# Interface substitutions in a minibinder against a bacterial cupin

The target was a bacterial cupin type-2 domain-containing protein.

Target sequence: METRGYRVLPASDAFWRPSNQMGVLNTDLARQLGARELGARLWRLAPGQASTRHRHRRTEELYVLLEGTGRMRVGSEVLTLAPLSAVVVSPRTVRQLFNDTDSDQLWLVVGAPTEPANTLEMSPEELADLYPDGPRALPPELDSGQGA

Starting binder sequence: GEEERKARLKRVDKMYKKSSISLLLHTLEFLKPIYENGGGEYEEYVDKEDVLERIKRALRMIAKKRAAGESDDSSSSD

Predicted starting complex, target first:
Amino acid sequence: METRGYRVLPASDAFWRPSNQMGVLNTDLARQLGARELGARLWRLAPGQASTRHRHRRTEELYVLLEGTGRMRVGSEVLTLAPLSAVVVSPRTVRQLFNDTDSDQLWLVVGAPTEPANTLEMSPEELADLYPDGPRALPPELDSGQGA
Amino acid sequence: GEEERKARLKRVDKMYKKSSISLLLHTLEFLKPIYENGGGEYEEYVDKEDVLERIKRALRMIAKKRAAGESDDSSSSD
Repeated sequence: METRGYRVLPASDAFWRPSNQMGVLNTDLARQLGARELGARLWRLAPGQASTRHRHRRTEELYVLLEGTGRMRVGSEVLTLAPLSAVVVSPRTVRQLFNDTDSDQLWLVVGAPTEPANTLEMSPEELADLYPDGPRALPPELDSGQGA
Repeated sequence: GEEERKARLKRVDKMYKKSSISLLLHTLEFLKPIYENGGGEYEEYVDKEDVLERIKRALRMIAKKRAAGESDDSSSSD
């Protein structure tokens, strides 16, 4: 644990991987920095990709689009966001990022309070509650041929 | 350690016993890509042997429930 009261993760040291369910490139900034009170990830969605369609138990999340044109289903709404736009999403509201555009999207997602996110430790009931349409549901914009 | 691993798998058995067949099938859809794709930086949080063991336990529980006459939707009337 750092005794200086802060830690730095240079961009070149960030570890990026495809997500297990949807194959979306992401880096867990909070984990790599040892943050205890908040979660934070960068997500890079290529054209045709989506995040999981999901929600949380208690965690409020802030979504910030950093690059590209943001596309997001949140509750019953579909959003189109310019860079530096931000959305706060309450825990129980189902959300999904998706990219029906022709360029990459880069998102910062920050959440607090932290909650156990390890899907291996969730009961089948918890998984169904947090992922009501399963792990790989696609939004209509990608599934039905309806483009942006 | 080994005692913590055994305790985790015991909790898994308890959770799966309570769950419907269709919820267990849903859970398998999460577990299979984790096993197949592995973990990245967080492989210390994803032990492939542990994931495989969870898959086996879910499959055994589904088979047990079907042999006992349960429907996939888990209501006792199904």

Nothing was measured experimentally; all structures and binding effects were computed predictions.

## Helix 2 and its surroundings

In the first mutant, changing binder serine 19 to alanine and phenylalanine 30 to arginine produced far weaker predicted binding than the starting design, which remained the template. No reliable complex was obtained. Binder Ser19 had hydrogen bonded to target Glu125, while Phe30, in helix 2, had rested against target Leu127, Tyr131, Gly134 and Pro135. Removing the hydroxyl or placing a charge on that largely nonpolar patch could each have been responsible.

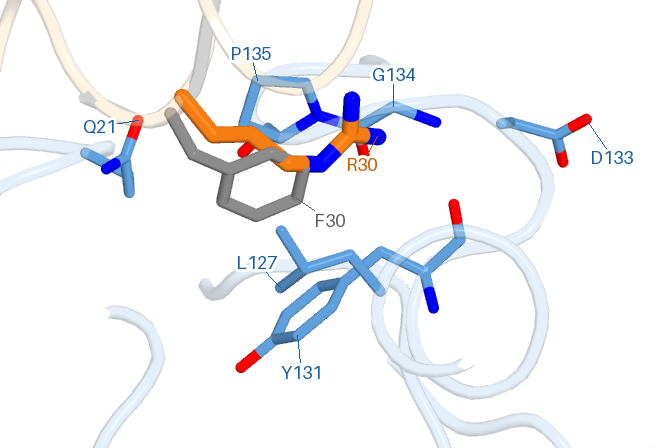
Phenylalanine 30 to arginine, overlaid on the template pose (old side chain gray, new orange), with target Gln21, Leu127, Tyr131, Asp133, Gly134 and Pro135 in blue. These views use one predicted model apiece and draw its polar contacts as dashes; the text follows the consensus of the predictions, so the two can differ.

Carrying histidine 26 to phenylalanine and glutamate 43 to aspartate, the binder was predicted to improve on the template. Phe26 gave up a hydrogen bond to the target Tyr131 backbone, but still met Leu127 and Ala128 and now reached Gly134, suggesting that this surface suited a nonpolar ring. Loop position 43 had no persistent contact in either form. Both substitutions were carried forward.

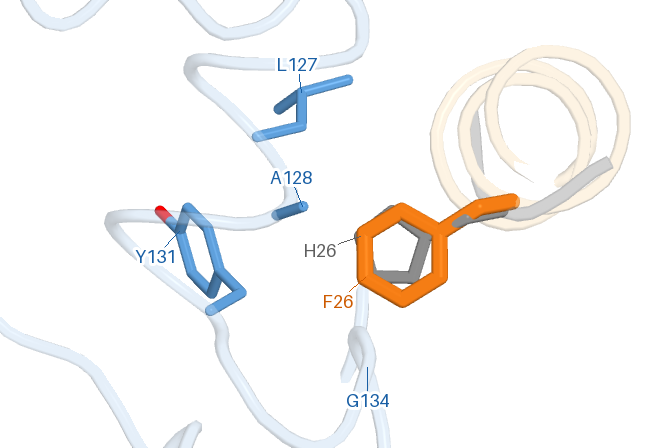
Histidine 26 to phenylalanine, with target Leu127, Ala128, Tyr131 and Gly134.

Set against this template, the mutant with arginine 11 to tyrosine and arginine 54 to glutamine was predicted to bind more weakly and was discarded. Arg54, in helix 3, had formed a salt bridge with target Glu121 while lying against Leu120 and hydrogen bonding to its backbone. The shorter, neutral glutamine only grazed Leu120, and a marginal new contact between Tyr11 and target Ser123 apparently did not compensate.

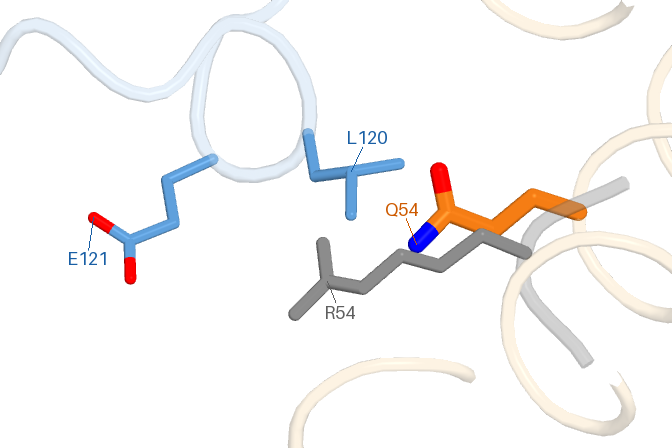
Arginine 54 to glutamine, with target Leu120 and Glu121.

The computed consequence of methionine 15 to phenylalanine with tyrosine 42 to arginine was weakened binding, so the template stood. The new phenylalanine in helix 1 reached target Pro124 as well as Ser123. However, loop residue Tyr42 had lain against target Phe15, Arg31 and Gln32, whereas arginine found no lasting partner, possibly because Arg31 repelled it.

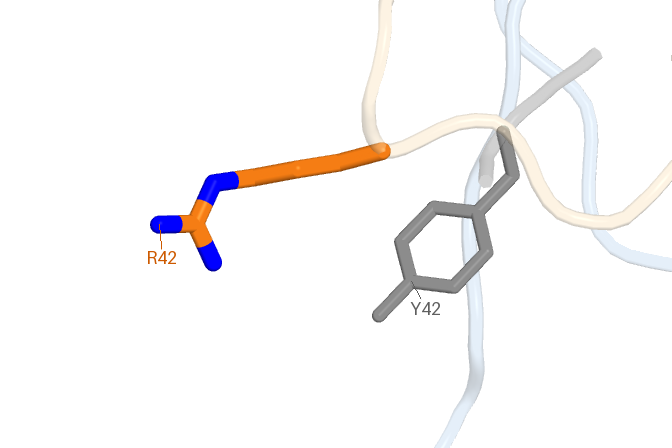
Tyrosine 42 to arginine, with the template overlaid on the mutant pose and no target residue near enough to draw.

Adding proline 33 to asparagine and arginine 60 to lysine was expected to tighten binding, and both entered the template. Where Pro33 had only skimmed the target, Asn33 hydrogen bonded to target Gln21 and met Arg136; removing proline may also have relieved strain in helix 2. Binder Asn37 gained contact with target Asn20, although Glu29 lost its backbone hydrogen bond to target Arg136. Position 60 had no stable contact before or after.

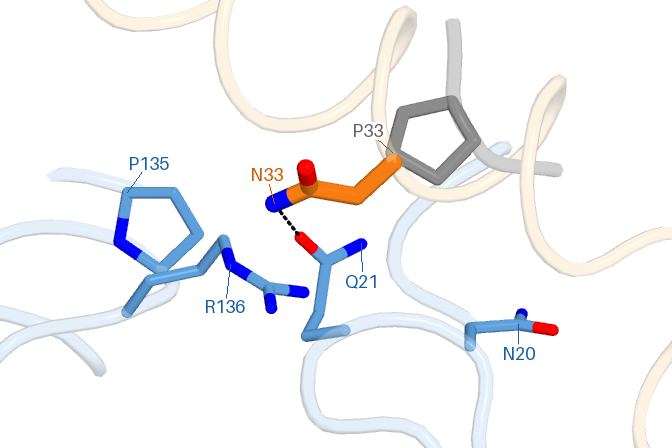
Proline 33 to asparagine, with target Asn20, Gln21, Pro135 and Arg136.

## The surface around target Pro124 and Glu125

After serine 19 to lysine and arginine 54 to asparagine, the binder showed a large loss in predicted affinity, and the mutant was dropped. It could not be placed with confidence. Lysine might have paired with target Glu125, but may have been too bulky beside Pro124, and asparagine could not reproduce the salt bridge from Arg54 to target Glu121.

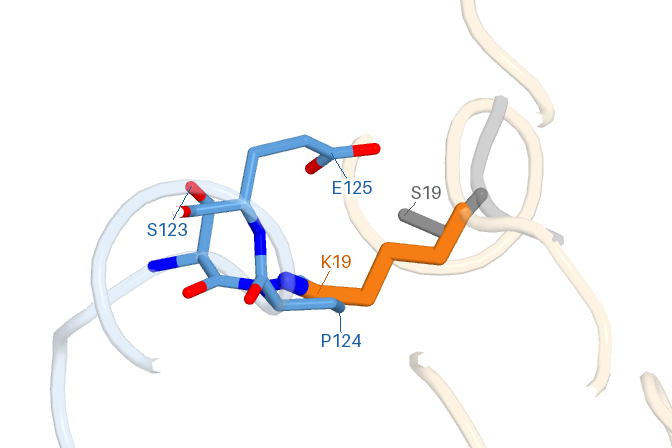
Serine 19 to lysine, overlaid on the template pose, with target Ser123, Pro124 and Glu125.

Serine 19 to asparagine with tyrosine 42 to glutamine produced much weaker modelled binding and was not retained. Asn19 stayed against target Pro124 but lacked the hydrogen bond to Glu125, with which binder Leu23 also lost contact. Gln42 left target Arg31 and merely brushed target Phe15. Losses at either site could have contributed.

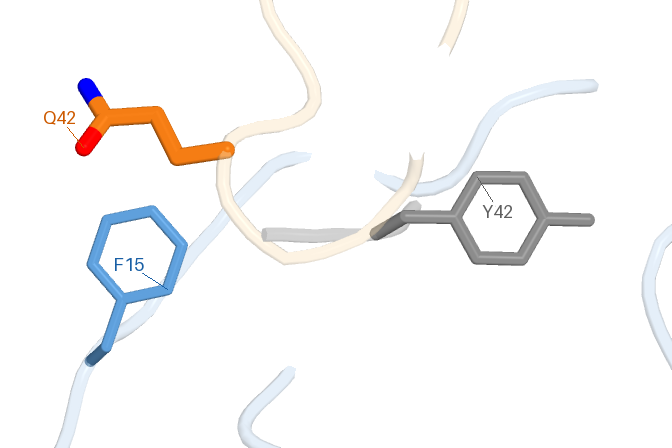
Tyrosine 42 to glutamine beside target Phe15, with the template overlaid on the mutant pose.

Bearing methionine 15 to glutamate and leucine 23 to tryptophan, the binder was strongly impaired in predicted binding, and neither substitution was kept. Glu15 still met target Ser123 but brought a negative charge close to Glu125, probably causing repulsion. Trp23 reached target Ala128 in addition to Glu125, yet binder Ser19 lost its hydrogen bond to that glutamate and Ile34 lost contact with target Asn20.

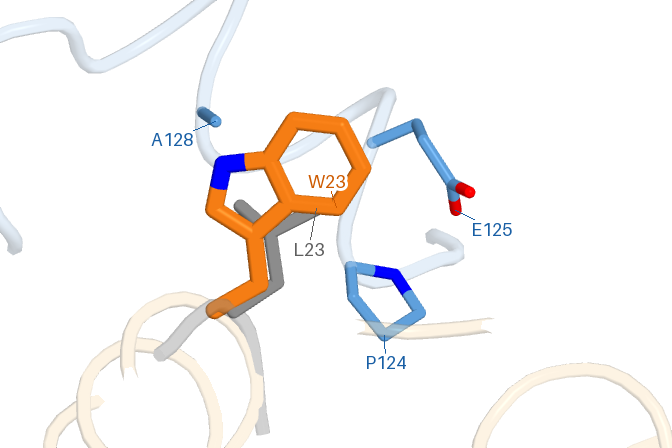
Leucine 23 to tryptophan, with target Pro124, Glu125 and Ala128.

Compared with the template, the mutant with lysine 18 to histidine and threonine 27 to leucine was predicted to bind more tightly, and replaced it. Leu27 covered target Pro124 as well as Leu127, and binder Leu23 also gained Pro124, although Asn37 no longer rested on target Asn20. Leucine, more hydrophobic and more favorable in a helix than threonine, plausibly filled this surface better. Position 18 only grazed target Glu125 in either form.

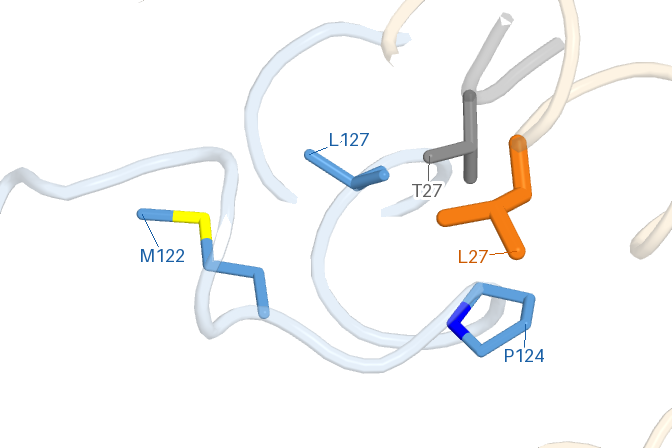
Threonine 27 to leucine, with target Met122, Pro124 and Leu127.

## The middle and C-terminal end of helix 2

The predicted effect of leucine 27 to isoleucine with asparagine 33 to arginine was greatly weakened binding, and the template was retained. No dependable pose emerged. The β-branched isoleucine may have fitted poorly against target Pro124 and Leu127, while arginine introduced a positive charge where Asn33 had adjoined target Arg136.

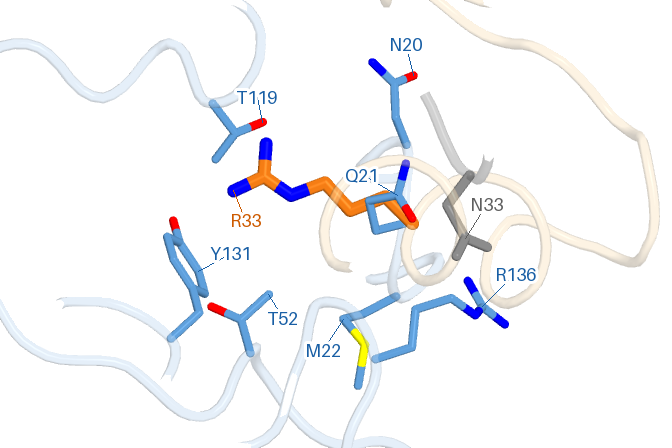
Asparagine 33 to arginine, overlaid on the template pose, with target Asn20, Gln21, Met22, Thr52, Thr119, Tyr131 and Arg136.

Introducing asparagine 33 to tyrosine and arginine 54 to phenylalanine was expected to make binding far weaker, so both were set aside. Tyr33 still engaged target Gln21 and Arg136 and added Pro135. Phe54 stayed against target Leu120 but could supply neither the hydrogen bond nor the salt bridge. That loss seemed the likelier cause, even though binder Arg8 now paired with target Glu121.

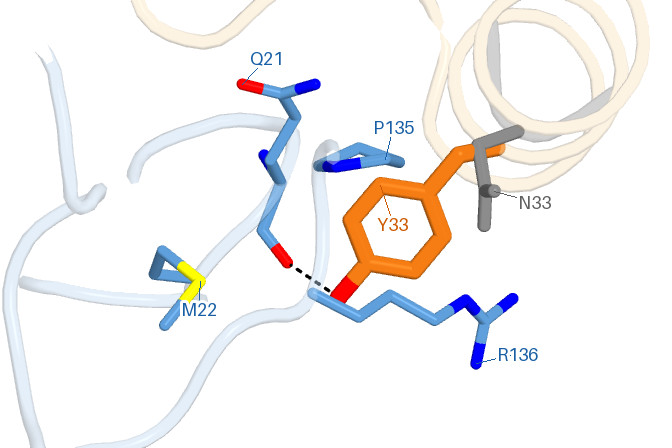
Asparagine 33 to tyrosine, with target Gln21, Met22, Pro135 and Arg136.

Following glutamate 29 to valine and glycine 38 to threonine, computed affinity fell sharply, and the mutant was rejected. Its placement was uncertain. Glu29 had contacted target Pro135, and Gly38 had scarcely reached target Asn20, so contacts explained little. Valine may have destabilized helix 2, or threonine may have restricted the turn beyond it.

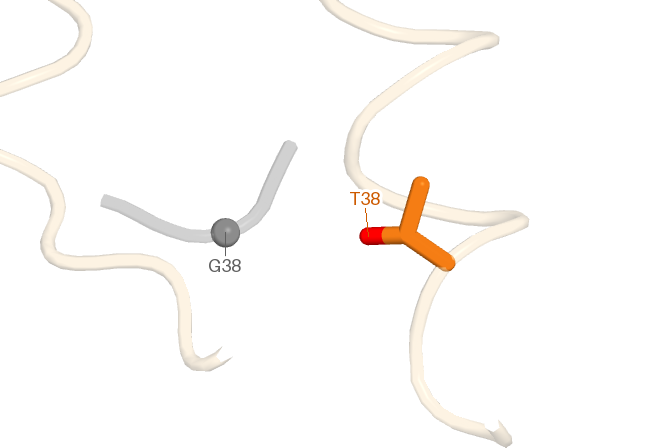
Glycine 38 to threonine, overlaid on the template pose, with no target residue near enough to draw.

## The loop after helix 2 and the helical contacts

Changing binder serine 19 to asparagine and glutamate 41 to phenylalanine gave far weaker predicted binding, with no trustworthy pose, and the template stood. There, loop residue Glu41 nestled among target Ser19, Gln21, Met22 and Thr52, hydrogen bonding to that serine and to the backbone from Asn20 to Met22. A phenyl ring could not replace the carboxylate in this network, although Asn19 may also have contributed.

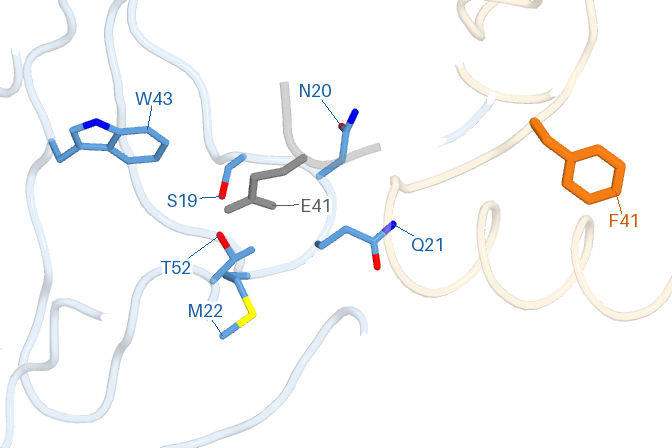
Glutamate 41 to phenylalanine, overlaid on the template pose, with target Ser19, Asn20, Gln21, Met22, Trp43 and Thr52.

With leucine 23 to glutamine and glutamate 29 to aspartate, the binder was impaired in modelled binding and was not adopted. Gln23 formed a hydrogen bond to target Glu125, but binder Ser19 lost its own, and both it and Tyr16 came away from target Pro124. Asp29 preserved the contact with target Pro135. The new bond apparently did not repay the disturbance nearby.

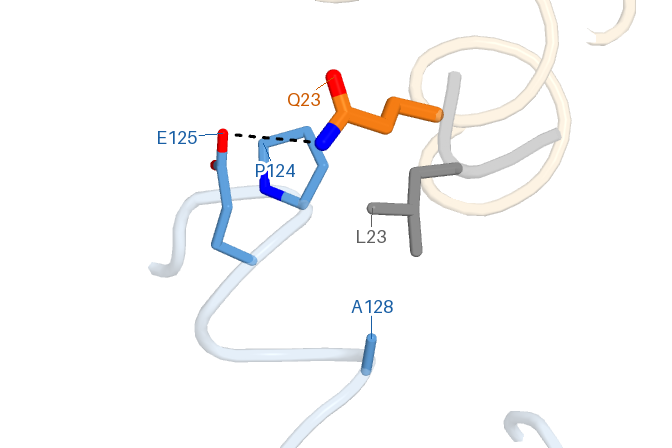
Leucine 23 to glutamine, with target Pro124, Glu125 and Ala128.

Relative to the template, the mutant with glutamate 41 to aspartate and valine 51 to isoleucine was predicted to bind much more weakly and was discarded. Ile51 met target Leu120 as valine had. Asp41, one methylene shorter than glutamate, lost the hydrogen bond network and only skimmed target Arg17, Asn20 and Arg41, suggesting that charge without sufficient reach was inadequate.

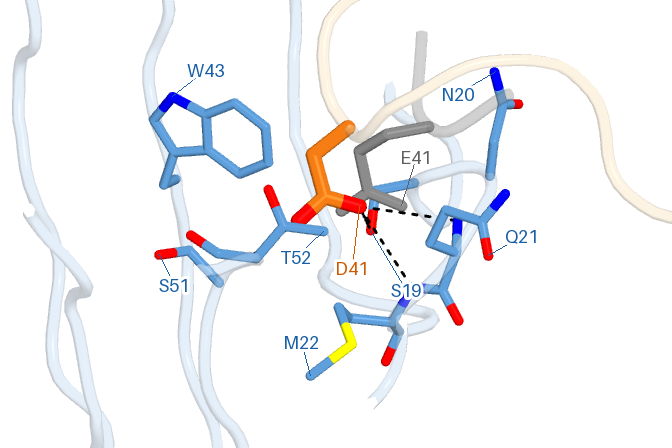
Glutamate 41 to aspartate, with target Ser19, Asn20, Gln21, Met22, Trp43, Ser51 and Thr52.

The modelled consequence of arginine 11 to leucine with arginine 54 to phenylalanine was severely weakened binding, leaving the template unchanged. The complex was poorly defined. Because Arg11 had no persistent target partner, loss of the Arg54 bonds to target Leu120 and Glu121 was the simpler explanation, consistent with the other substitutions at that position.

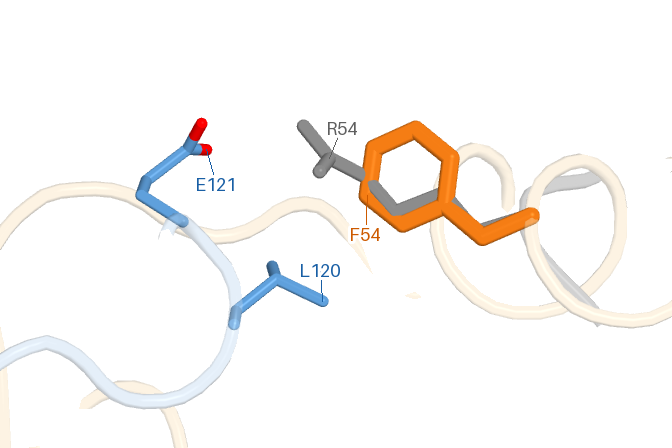
Arginine 54 to phenylalanine, overlaid on the template pose, with target Leu120 and Glu121.

Adding glycine 40 to aspartate and glutamate 41 to aspartate was expected to weaken binding, and neither was kept. Position 40 lost its backbone hydrogen bond to target Asn20, and the Glu41 network gave way to a backbone bond from Asp41 to target Arg17. Binder Tyr16 also left target Pro124. The loop appeared to have settled into a less favorable arrangement.

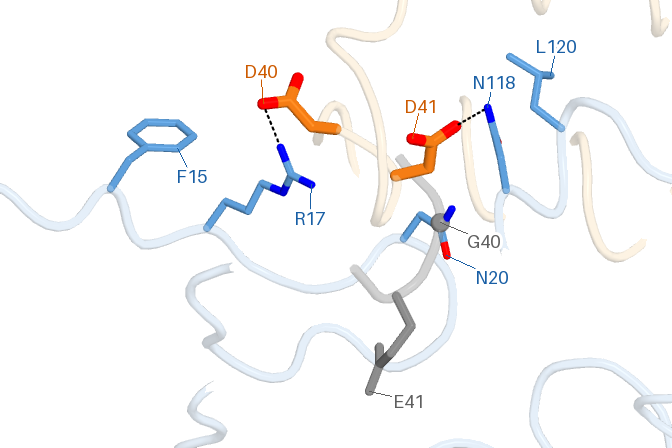
Glycine 40 and glutamate 41 to aspartate beside target Phe15, Arg17, Asn20, Asn118 and Leu120, with the template overlaid on the mutant pose.

After aspartate 43 to glycine and valine 46 to lysine, the binder showed a large drop in expected affinity, lacked a reliable pose and was rejected. In the template, the Asp43 backbone hydrogen bonded to target Arg17 and Asn20, and glycine may have made this segment too flexible. Lysine also introduced charge where Val46 had lightly touched the nonpolar target Leu120.

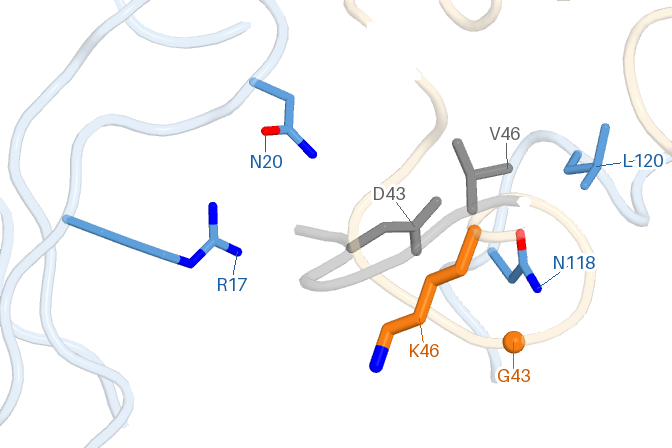
Aspartate 43 to glycine and valine 46 to lysine, overlaid on the template pose, with target Arg17, Asn20, Asn118 and Leu120.

Methionine 15 to glutamine with glutamate 44 to glutamine produced weaker predicted binding and was not retained. Gln15 still met target Ser123, while Gln44 lost faint contacts with target Arg17 and Arg31. These small differences did not clearly explain the result, although reduced attraction to the arginines was possible.

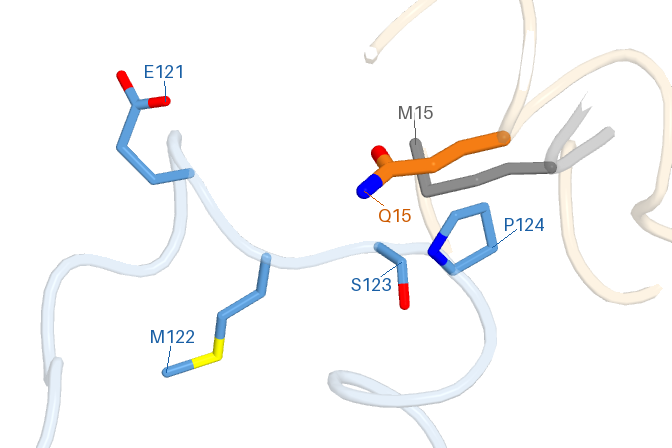
Methionine 15 to glutamine, with target Glu121, Met122, Ser123 and Pro124.

## The complete interface

The best design was the template established by lysine 18 to histidine and threonine 27 to leucine. It also carried histidine 26 to phenylalanine, proline 33 to asparagine, glutamate 43 to aspartate and arginine 60 to lysine. Its interface was confidently modelled, and its predicted binding was far better than that of the starting design.

Final binder sequence: GEEERKARLKRVDKMYKHSSISLLLFLLEFLKNIYENGGGEYDEYVDKEDVLERIKRALKMIAKKRAAGESDDSSSSD

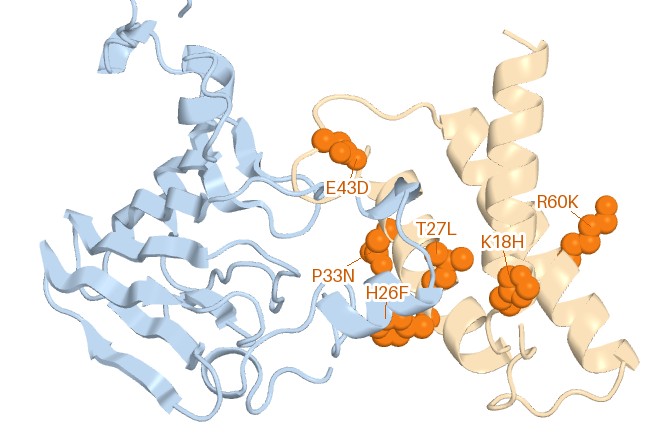
The final complex, with the target pale blue, the binder pale orange and side chains that differ from the start as orange spheres.

Because substitutions came in pairs, individual preferences remained inferences. The predictions favored a nonpolar face on helix 2, with leucines at 23 and 27 against target Pro124 and phenylalanines at 26 and 30 over target Leu127 and Gly134. Beside this face they favored asparagine at 33, near target Gln21 and Arg136, while binder Ile34 and Val51 covered target Leu120.

The favored polar anchors were a small hydroxyl at binder position 19 for target Glu125, arginine at 54 for target Glu121 and the Leu120 backbone, and the full length of glutamate at 41 for target Ser19 to Met22. The surrounding loop contributed backbone hydrogen bonds, and its Tyr42, whose partners varied between templates, finally lay against target Arg41, Trp43 and Ala117.

The predictions disfavored mutants that replaced these anchors or Tyr42, altered the loop glycines at 38 or 40, or introduced β-branched residues at 27 or 29. They also argued against placing charge on the nonpolar face, an acid near target Glu125 or a base near target Arg136.